# A minibinder for a phage head-tail connector protein

The target is a phage head-tail connector protein from Nocardioidaceae, possibly one domain of it.

Target sequence: MSTVSLDAVKVHLNIPADKLTHDTELQVFIDAAESAIGERVGPLAAVERTVRITPYPRTLRVPSPAAAFTAVVDADGSAVAVADLRVDAASGLAYYLDGSAFTSRWYDVTYMHGYDPCPADLVLAVKEMVRHLWATQTGPARRPGSTASNEMSNTVPGAAFMFPFRVSQLIAPHMPQLVG

Starting binder sequence: QSFWIEIILAMLKALIKNVDELSDEAIRRIFRLARRIAKRYGVSPREVRAIMRKLRRRLREHSDFDDDDDDDDDDQ

Predicted complex (target, then binder):
Amino acid sequence: MSTVSLDAVKVHLNIPADKLTHDTELQVFIDAAESAIGERVGPLAAVERTVRITPYPRTLRVPSPAAAFTAVVDADGSAVAVADLRVDAASGLAYYLDGSAFTSRWYDVTYMHGYDPCPADLVLAVKEMVRHLWATQTGPARRPGSTASNEMSNTVPGAAFMFPFRVSQLIAPHMPQLVG
Amino acid sequence: QSFWIEIILAMLKALIKNVDELSDEAIRRIFRLARRIAKRYGVSPREVRAIMRKLRRRLREHSDFDDDDDDDDDDQ
Repeated sequence: MSTVSLDAVKVHLNIPADKLTHDTELQVFIDAAESAIGERVGPLAAVERTVRITPYPRTLRVPSPAAAFTAVVDADGSAVAVADLRVDAASGLAYYLDGSAFTSRWYDVTYMHGYDPCPADLVLAVKEMVRHLWATQTGPARRPGSTASNEMSNTVPGAAFMFPFRVSQLIAPHMPQLVG
Repeated sequence: QSFWIEIILAMLKALIKNVDELSDEAIRRIFRLARRIAKRYGVSPREVRAIMRKLRRRLREHSDFDDDDDDDDDDQ
């Protein structure tokens, strides 16, 4: 299920809503863009997963982003009341509202991994990526940049990524801290 | 490693997901796009061939896909 609607993409591309000729093809592009961006920033539509976490004394950290925790079960099988926790979505950190420590050896945390709702800049990143794919498909004689021949070029570091700079800029704030 | 390899793989996976609703012409256009992206952005021909081999296997040798579409690689 895609997060970015086909209708929104068609508006972005100036394709009339009643022109259905390429709808499934555009949906392929949407799915591809969401998957590739999601590999870098986390699922654009949050999915439920369960992970076993060894806590720091006052925090649990799950793979970010974490839209919501749904269940926390300690090593003895006892439930931790999720309502007692604050979750920071971007970092995947959770902590007790009253400052209490996590005392179990480990916790099984069931949580919504990803975004809910998908942030507007990531939505725009998907649309921009689809626009790039659409433009590349429909223009066999694409006007090249100064170094963007159909041959590999060493003129500029990262030349292979020149057209997705807007996409890269839009997703950068959401990259895991491991990316830097 | 290359963002464009990730895009090509994701596009071909999405193609398989929607294959029953795609015309043969749309499938051919998507394959042509994948090859054009690979050529434009320096994706290794070996990697492209490996990706396309996996896809053909997945599609069970879809007849319109058999790489008889060499005239769309006009920048070679």

All structures and binding effects here are computed estimates, which only experiments could confirm.

## The face of binder helix 1

Carrying p.Ile7Met and p.Arg40Met, the predicted complex appears more stable than that of the starting sequence. In binder helix 1, Ile7 rests on target Ala36 and Met129; Met7 keeps both and adds Ala32 and Ala33. A longer, flexible side chain plausibly fills the space over these small residues better. In helix 2, the binder's new Met40 only grazes target His132 and Thr136, while its Arg29 gains target Gln137 and its Leu33 gains target Leu133. Neither mutation can take sole credit. This mutant becomes the parent sequence.

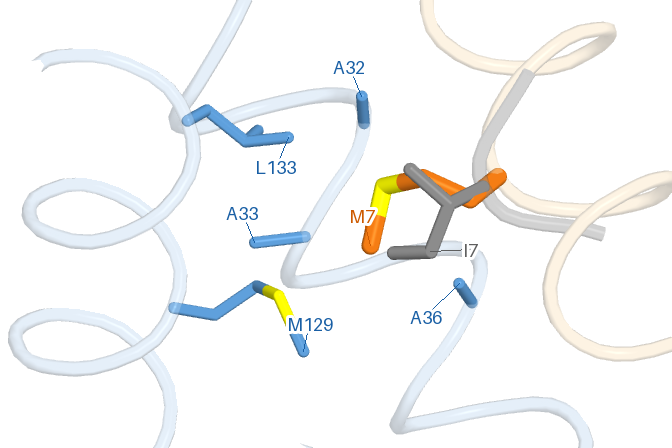
The site of p.Ile7Met, with the old side chain gray, the new one orange, and target Ala32, Ala33, Ala36, Met129 and Leu133 blue. In every panel, a dashed line is a polar contact in that particular model; only those that persist from model to model count as bonds in the text.

For p.Phe3Gln, p.Ala10Val and p.Ile37Tyr, the prediction is that binding goes down. Binder Phe3 lies against target Ala36, Arg40, Met129 and Phe163, whereas Gln3 meets Phe161 and Met162 instead. The binder's Val10 adds target Ser35, and its Tyr37 reaches Met129, His132 and Leu133. However, binder Trp4 and Met7 both lose partners, so the new contacts may come at the expense of better ones.

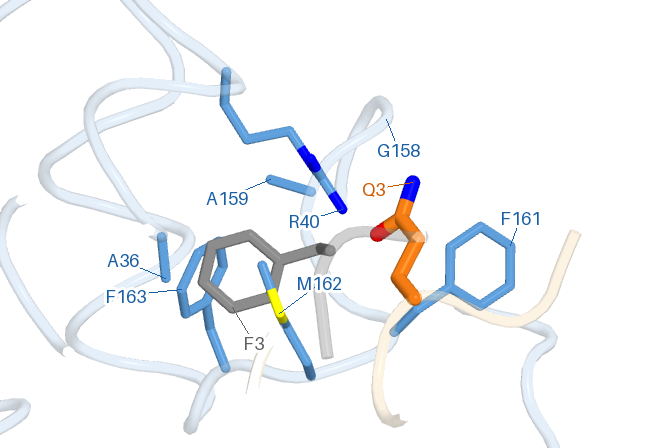
The site of p.Phe3Gln, with target Ala36, Arg40 and Phe161 to Phe163.

The combination p.Phe3Arg, p.Glu6Arg and p.Ala14Met seems to hurt predicted binding badly. No reliable bound arrangement emerges, so we can reason only from the parent sequence. Two new positive charges near target Arg40 could be unfavorable, as could a long side chain where binder Ala14 sits against target Val28 and Asp31.

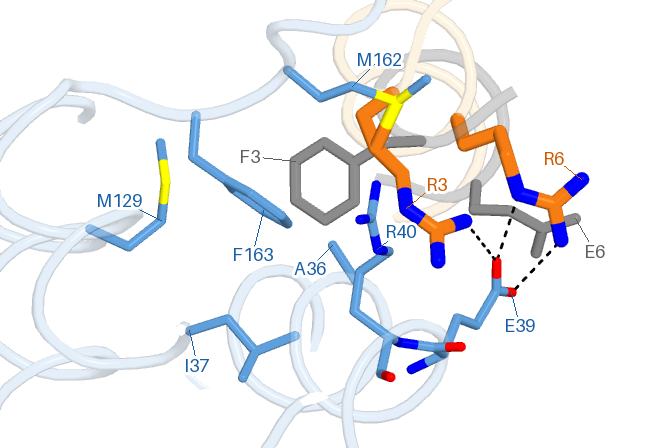
The sites of p.Phe3Arg and p.Glu6Arg, with target Ala36, Glu39, Arg40, Met129 and Phe163.

## Salt bridges and the nonpolar core

Carrying p.Leu15Tyr and p.Arg29Lys, the binder is predicted to bind far worse than the parent sequence, and its placement is uncertain. Binder Leu15 only brushes target Val28, but binder Arg29 forms a salt bridge with target Glu25 and lies against Gln137. Lysine keeps the charge yet may not span both partners; the bulky tyrosine could also be responsible.

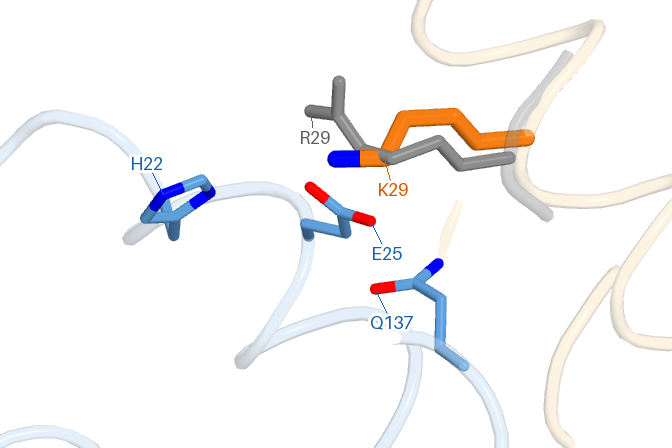
The p.Arg29Lys mutation overlaid on the parent's bound arrangement, with target His22, Glu25 and Gln137.

With p.Ala26Arg and p.Leu33Ala, the complex is probably much looser than the parent's, by prediction. Binder Arg26 gains a salt bridge to target Glu25. Meanwhile, binder Leu33, which touches target Phe29, Leu133, Thr136 and Gln137, shrinks to an alanine that reaches only Phe29. An added charge pair apparently cannot make up for the lost packing.

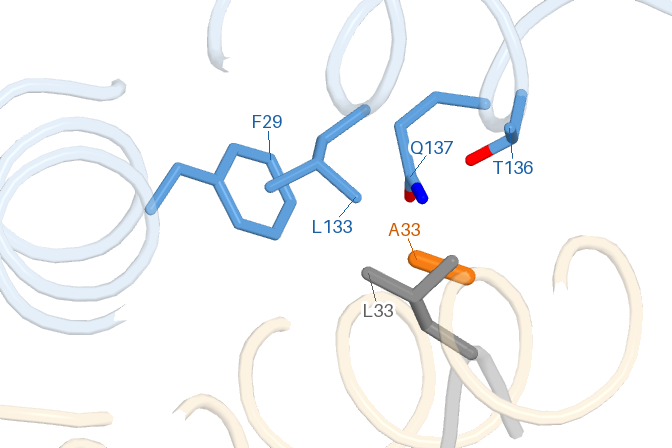
The site of p.Leu33Ala, with target Phe29, Leu133, Thr136 and Gln137.

With p.Met7Leu and p.Ala10Arg, the modelled complex appears less stable than the parent's. Binder Arg10 keeps target Ala32 and adds a hydrogen bond to Ser35 and a salt bridge to Glu39. Binder Leu7, shorter and branched, loses target Ala33 and Ala36. Again, new polar contacts seem not to offset a poorer nonpolar fit.

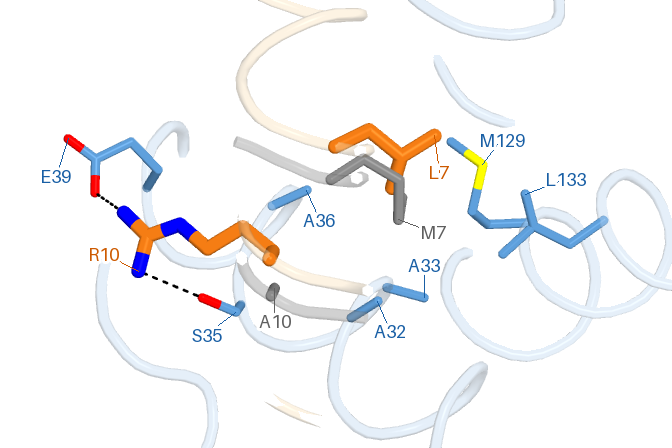
The sites of p.Met7Leu and p.Ala10Arg, with target Ala32, Ala33, Ser35, Ala36, Glu39 and Met129.

The computed call for p.Phe3Tyr and p.Trp4Ser is that binding is sharply down. Binder Tyr3 leaves target Ala36, Arg40 and Met129 and lies along the loop from Phe161 to Phe163. Binder Trp4 covers target Met129, His132 and Pro164, whereas Ser4 holds no lasting contact. Losing the broad indole ring is a likely cost, though the mutations are not separated.

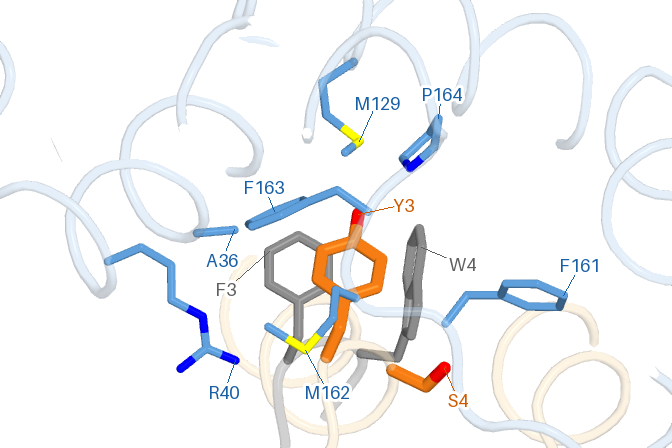
The sites of p.Phe3Tyr and p.Trp4Ser, with target Ala36, Arg40, Met129 and Phe161 to Pro164.

The pair p.Ser2Glu and p.Arg29Ser seems to do considerable harm to predicted binding. Binder Glu2 finds no stable partner. Binder Ser29 hydrogen-bonds to target Gln137 but cannot replace the salt bridge to Glu25. The binder's Phe3 and Met7 also lose target Ala36, and its Ile30 loses Glu25, suggesting that the disturbance spreads across both helices.

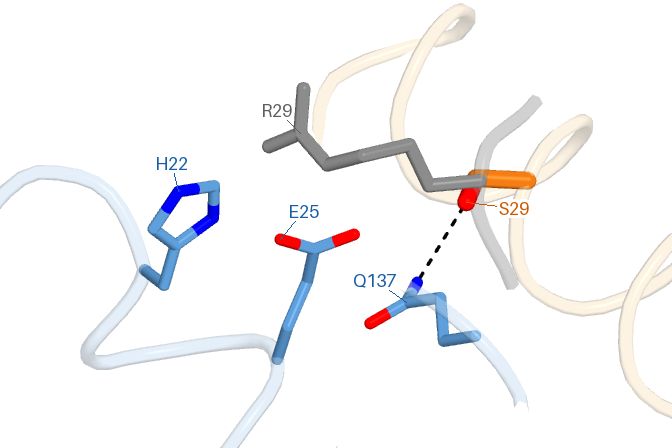
The site of p.Arg29Ser, with target His22, Glu25 and Gln137.

Carrying p.Phe3Lys, p.Leu33Met and p.Arg36Glu, the binder is expected to bind far worse than the parent sequence. No dependable complex is modelled. Besides altering two nonpolar contacts, this mutant removes binder Arg36, which hydrogen-bonds to the backbone of target Thr136 and Gln137. Glutamate cannot donate such bonds to backbone carbonyls.

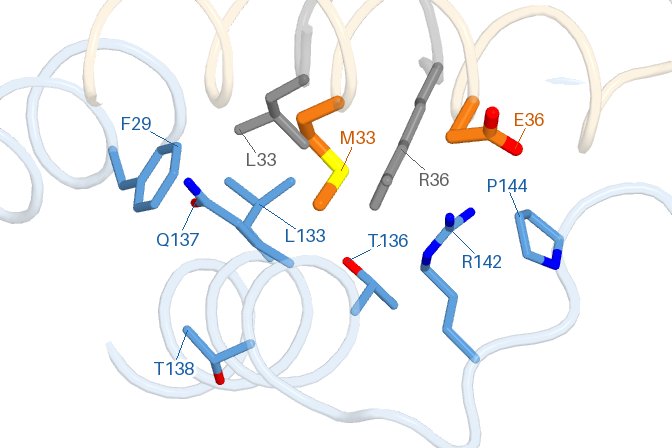
The sites of p.Leu33Met and p.Arg36Glu, with target Phe29, Leu133, Thr136 and Gln137.

For p.Met7Ser and p.Ala14Glu, the prediction is probably much looser binding, again without a trustworthy structure. Serine at binder position 7 would leave the nonpolar patch around target Ala32 and Met129 underfilled. Glutamate at binder position 14 would bring a negative charge beside target Asp31. Either could explain the result.

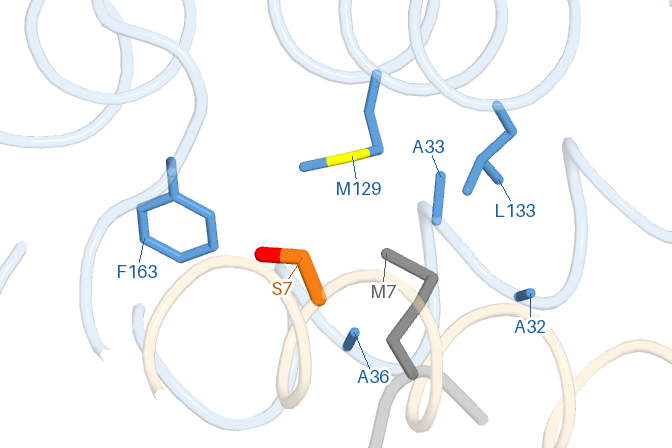
The p.Met7Ser mutation overlaid on the parent's bound arrangement, with target Ala32, Ala33, Ala36 and Met129.

Carrying p.Trp4Phe, p.Met7Ile and p.Arg29Ser, the predicted complex appears far less stable than the parent's. Binder Phe4 lies on target Phe163 and Pro164 but gives up Met129 and His132. Binder Ile7 loses target Ala32 and Ala33, and binder Ser29 merely skims Glu25 and Gln137. Three sites thin out together, so the cost cannot be apportioned.

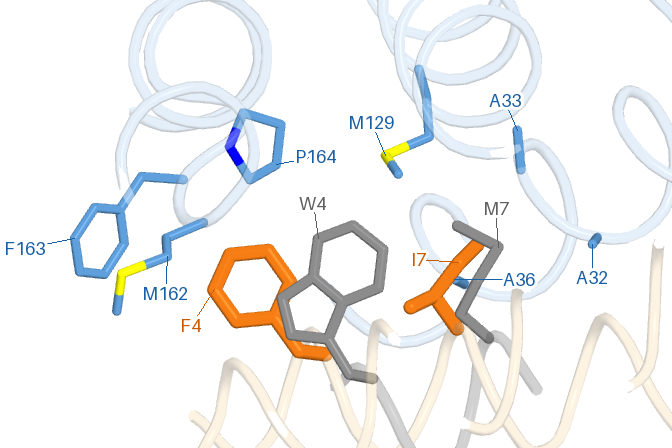
The sites of p.Met7Ile and p.Trp4Phe, with target Ala32, Ala33, Ala36, Met129, Phe163 and Pro164.

## Helix 2 and the interface edges

The call for p.Gln1Met, p.Glu21Ile and p.Ala26Glu is that predicted binding is down. Binder Met1 hardly reaches target Arg40, and binder Ile21 touches Thr24 just as glutamate does. Binder Glu26 sits close to target Glu25, so repulsion may contribute. Charge need not be the whole story, since the mutant with arginine here also fares poorly.

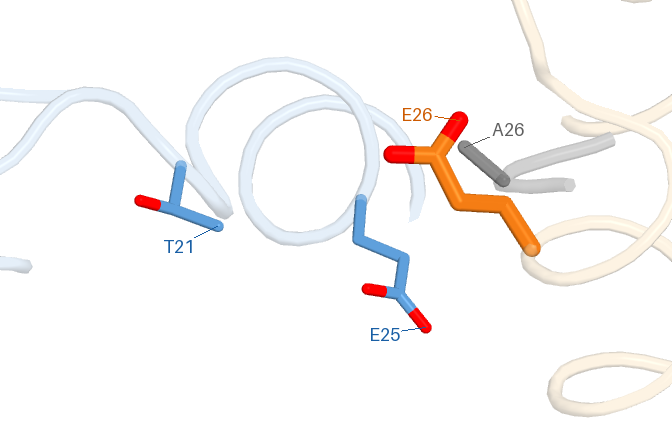
The site of p.Ala26Glu, with target Thr21 and Glu25.

Together, p.Ala26Lys, p.Leu33Phe and p.Tyr41Phe seem to hurt greatly in the prediction, leaving the binder's position unresolved. Phenylalanine may fit poorly in the space that binder Leu33 occupies between target Phe29 and Leu133. At binder position 41, it lacks the hydroxyl for hydrogen bonding to target His132. Any benefit from binder Lys26 near target Glu25 is not evident.

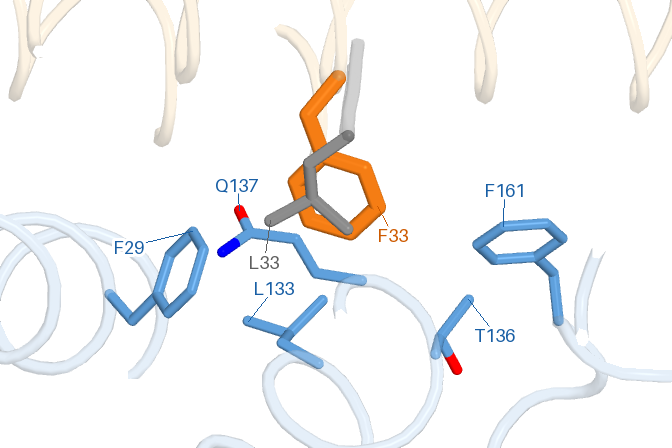
The site of p.Leu33Phe, with target Phe29, Leu133, Thr136 and Gln137.

Carrying p.Phe3Val and p.Ile30Met, the binder is predicted to bind like the parent sequence, which stays in place. Binder Met30 keeps target Glu25 and Val28. Binder Val3 leaves target Ala36, Arg40 and Met129 for the loop from Phe161 to Phe163, and binder residues 2 to 4 hydrogen-bond to the backbone of target Ala160. These bonds may compensate for the lost ring; Gln3 and Tyr3 also meet this loop but do not form them.

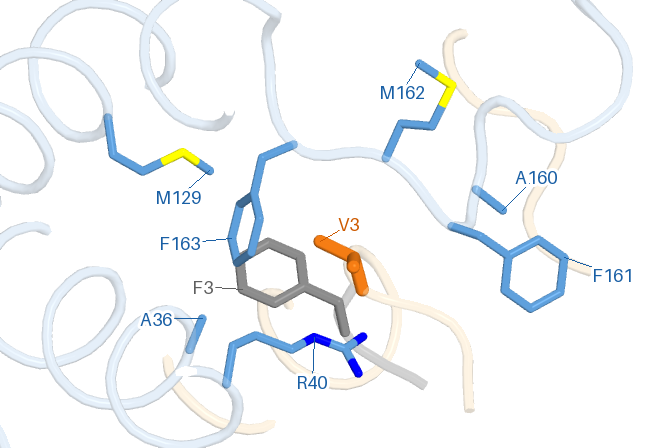
The site of p.Phe3Val, with target Ala36, Arg40, Met129 and Ala160 to Phe163.

With p.Gln1Pro, p.Ala14Leu and p.Arg36Lys, the modelled complex is probably far looser than the parent's. Binder Pro1 contributes little contact. Binder Leu14 trades target Val28 for Ala32, and binder Ile30 also loses Val28, perhaps because the larger residue shifts the helices. Binder Lys36 keeps the hydrogen bond to the backbone of target Thr136 but loses that to Gln137.

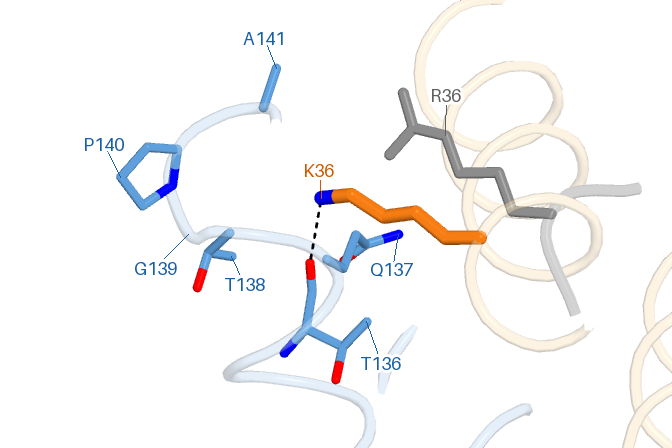
The site of p.Arg36Lys, with the target segment from Thr136 to Ala141.

With p.Gln1Glu, p.Leu22Phe and p.Arg36Lys, the computed complex appears much less stable than the parent's. Binder Glu1 has no lasting partner. In the binder's connecting loop, Phe22 extends from target Thr24 to Glu25 and Val28, while binder Ile30 loses Glu25. Binder Lys36 bonds to the backbone of target Thr136 and Gly139, again missing Gln137. That shared mutation is a suspect, but the contacts do not clearly explain so large a drop.

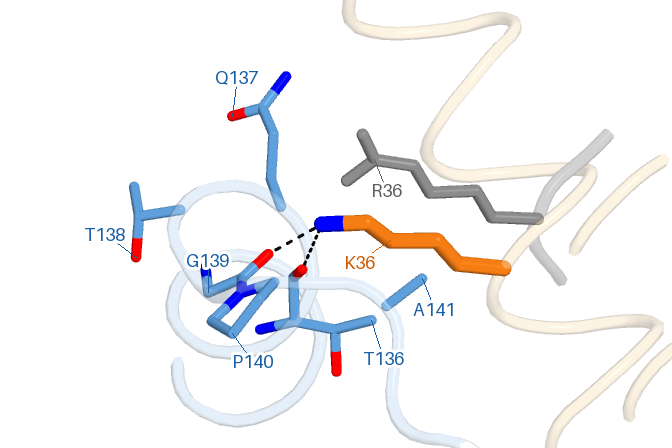
The site of p.Arg36Lys, with target Thr136, Gln137, Gly139 and Ala141.

## The target helix from Thr24 to Glu39

For p.Glu6Thr, p.Met11Leu and p.Asn18Tyr, the prediction is that binding goes up. Binder Glu6 only skirts the like-charged target Glu39, whereas neutral Thr6 settles against Ala36 and Glu39. Binder Leu11 preserves the contacts with target Phe29 and Ala32. Binder Tyr18 keeps asparagine's partners, target Thr24 and Val28, adds Gln27 and Asp31, and hydrogen-bonds to Asp31. A ring with a polar tip plausibly suits this mixed surface, although the gain belongs to the three mutations together. This mutant becomes the parent sequence.

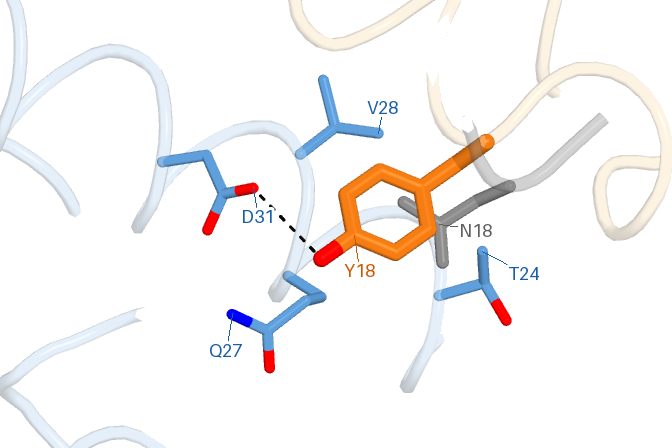
The site of p.Asn18Tyr, with target Thr24, Gln27, Val28 and Asp31.

The pair p.Glu21Gln and p.Asp72Ala seems to do nothing to predicted binding. Binder position 21 just brushes target Thr24 with either side chain, and position 72, in the binder's acidic tail, has no stable target contact. Binder Arg36 gains a hydrogen bond to the backbone of target Gly139 without evident benefit. The parent sequence is kept.

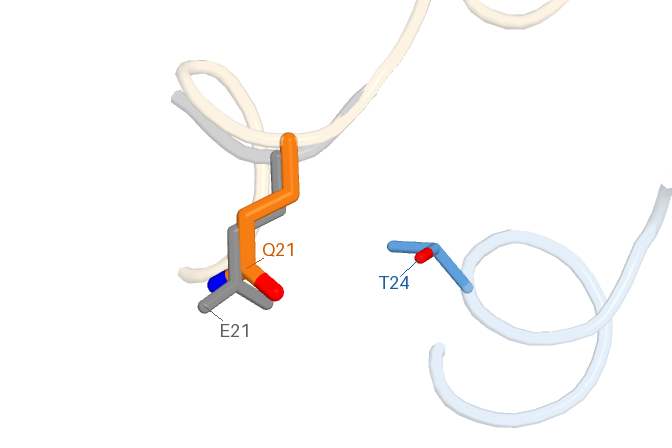
The site of p.Glu21Gln, with target Thr24.

## The interface as a whole

The best design carries p.Glu6Thr, p.Ile7Met, p.Met11Leu, p.Asn18Tyr and p.Arg40Met. It is predicted to bind far better than the starting sequence, with a confidently modelled interface.

Final binder sequence: QSFWITMILALLKALIKYVDELSDEAIRRIFRLARRIAKMYGVSPREVRAIMRKLRRRLREHSDFDDDDDDDDDDQ

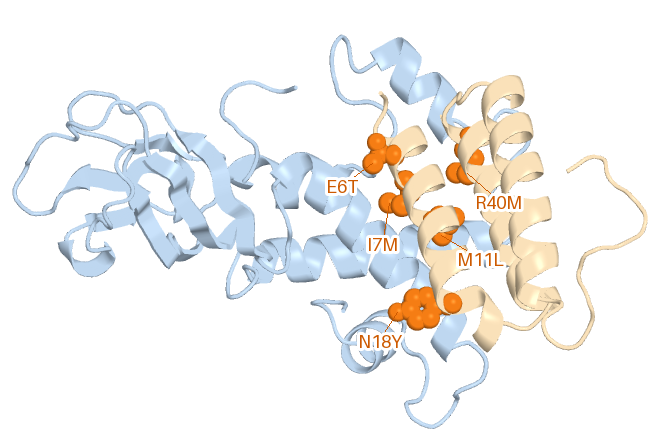
The final complex, with the target pale blue, the binder pale orange and side chains that differ from the start as orange spheres.

Because every mutant combines mutations, the preferences at single positions are inferences. The predictions favor a nonpolar core: binder Met7 over target Ala32, Ala33, Ala36 and Met129, Leu11 against target Phe29, and Leu33 between target Phe29 and Leu133. Binder Trp4 and Phe3 cover target Met129 and the loop around Phe163, though valine at position 3 is tolerated alongside p.Ile30Met. Small alanines suit binder positions 10, 14 and 26.

Around that core, the predictions favor binder Arg29 spanning target Glu25 and Gln137, Arg36 bonding to the target backbone at Thr136 and Gln137, and Tyr41 bonding to target His132. They also favor neutral Thr6 beside target Glu39, and Tyr18 joining binder Lys17 at target Asp31.

They argue against shrinking or reshaping binder residues 4, 7 and 33, putting a positive charge at position 3, or replacing Arg29 or Arg36, even with lysine. Avoid acidic side chains beside target Glu25 and Asp31, and avoid trading nonpolar packing for an extra salt bridge.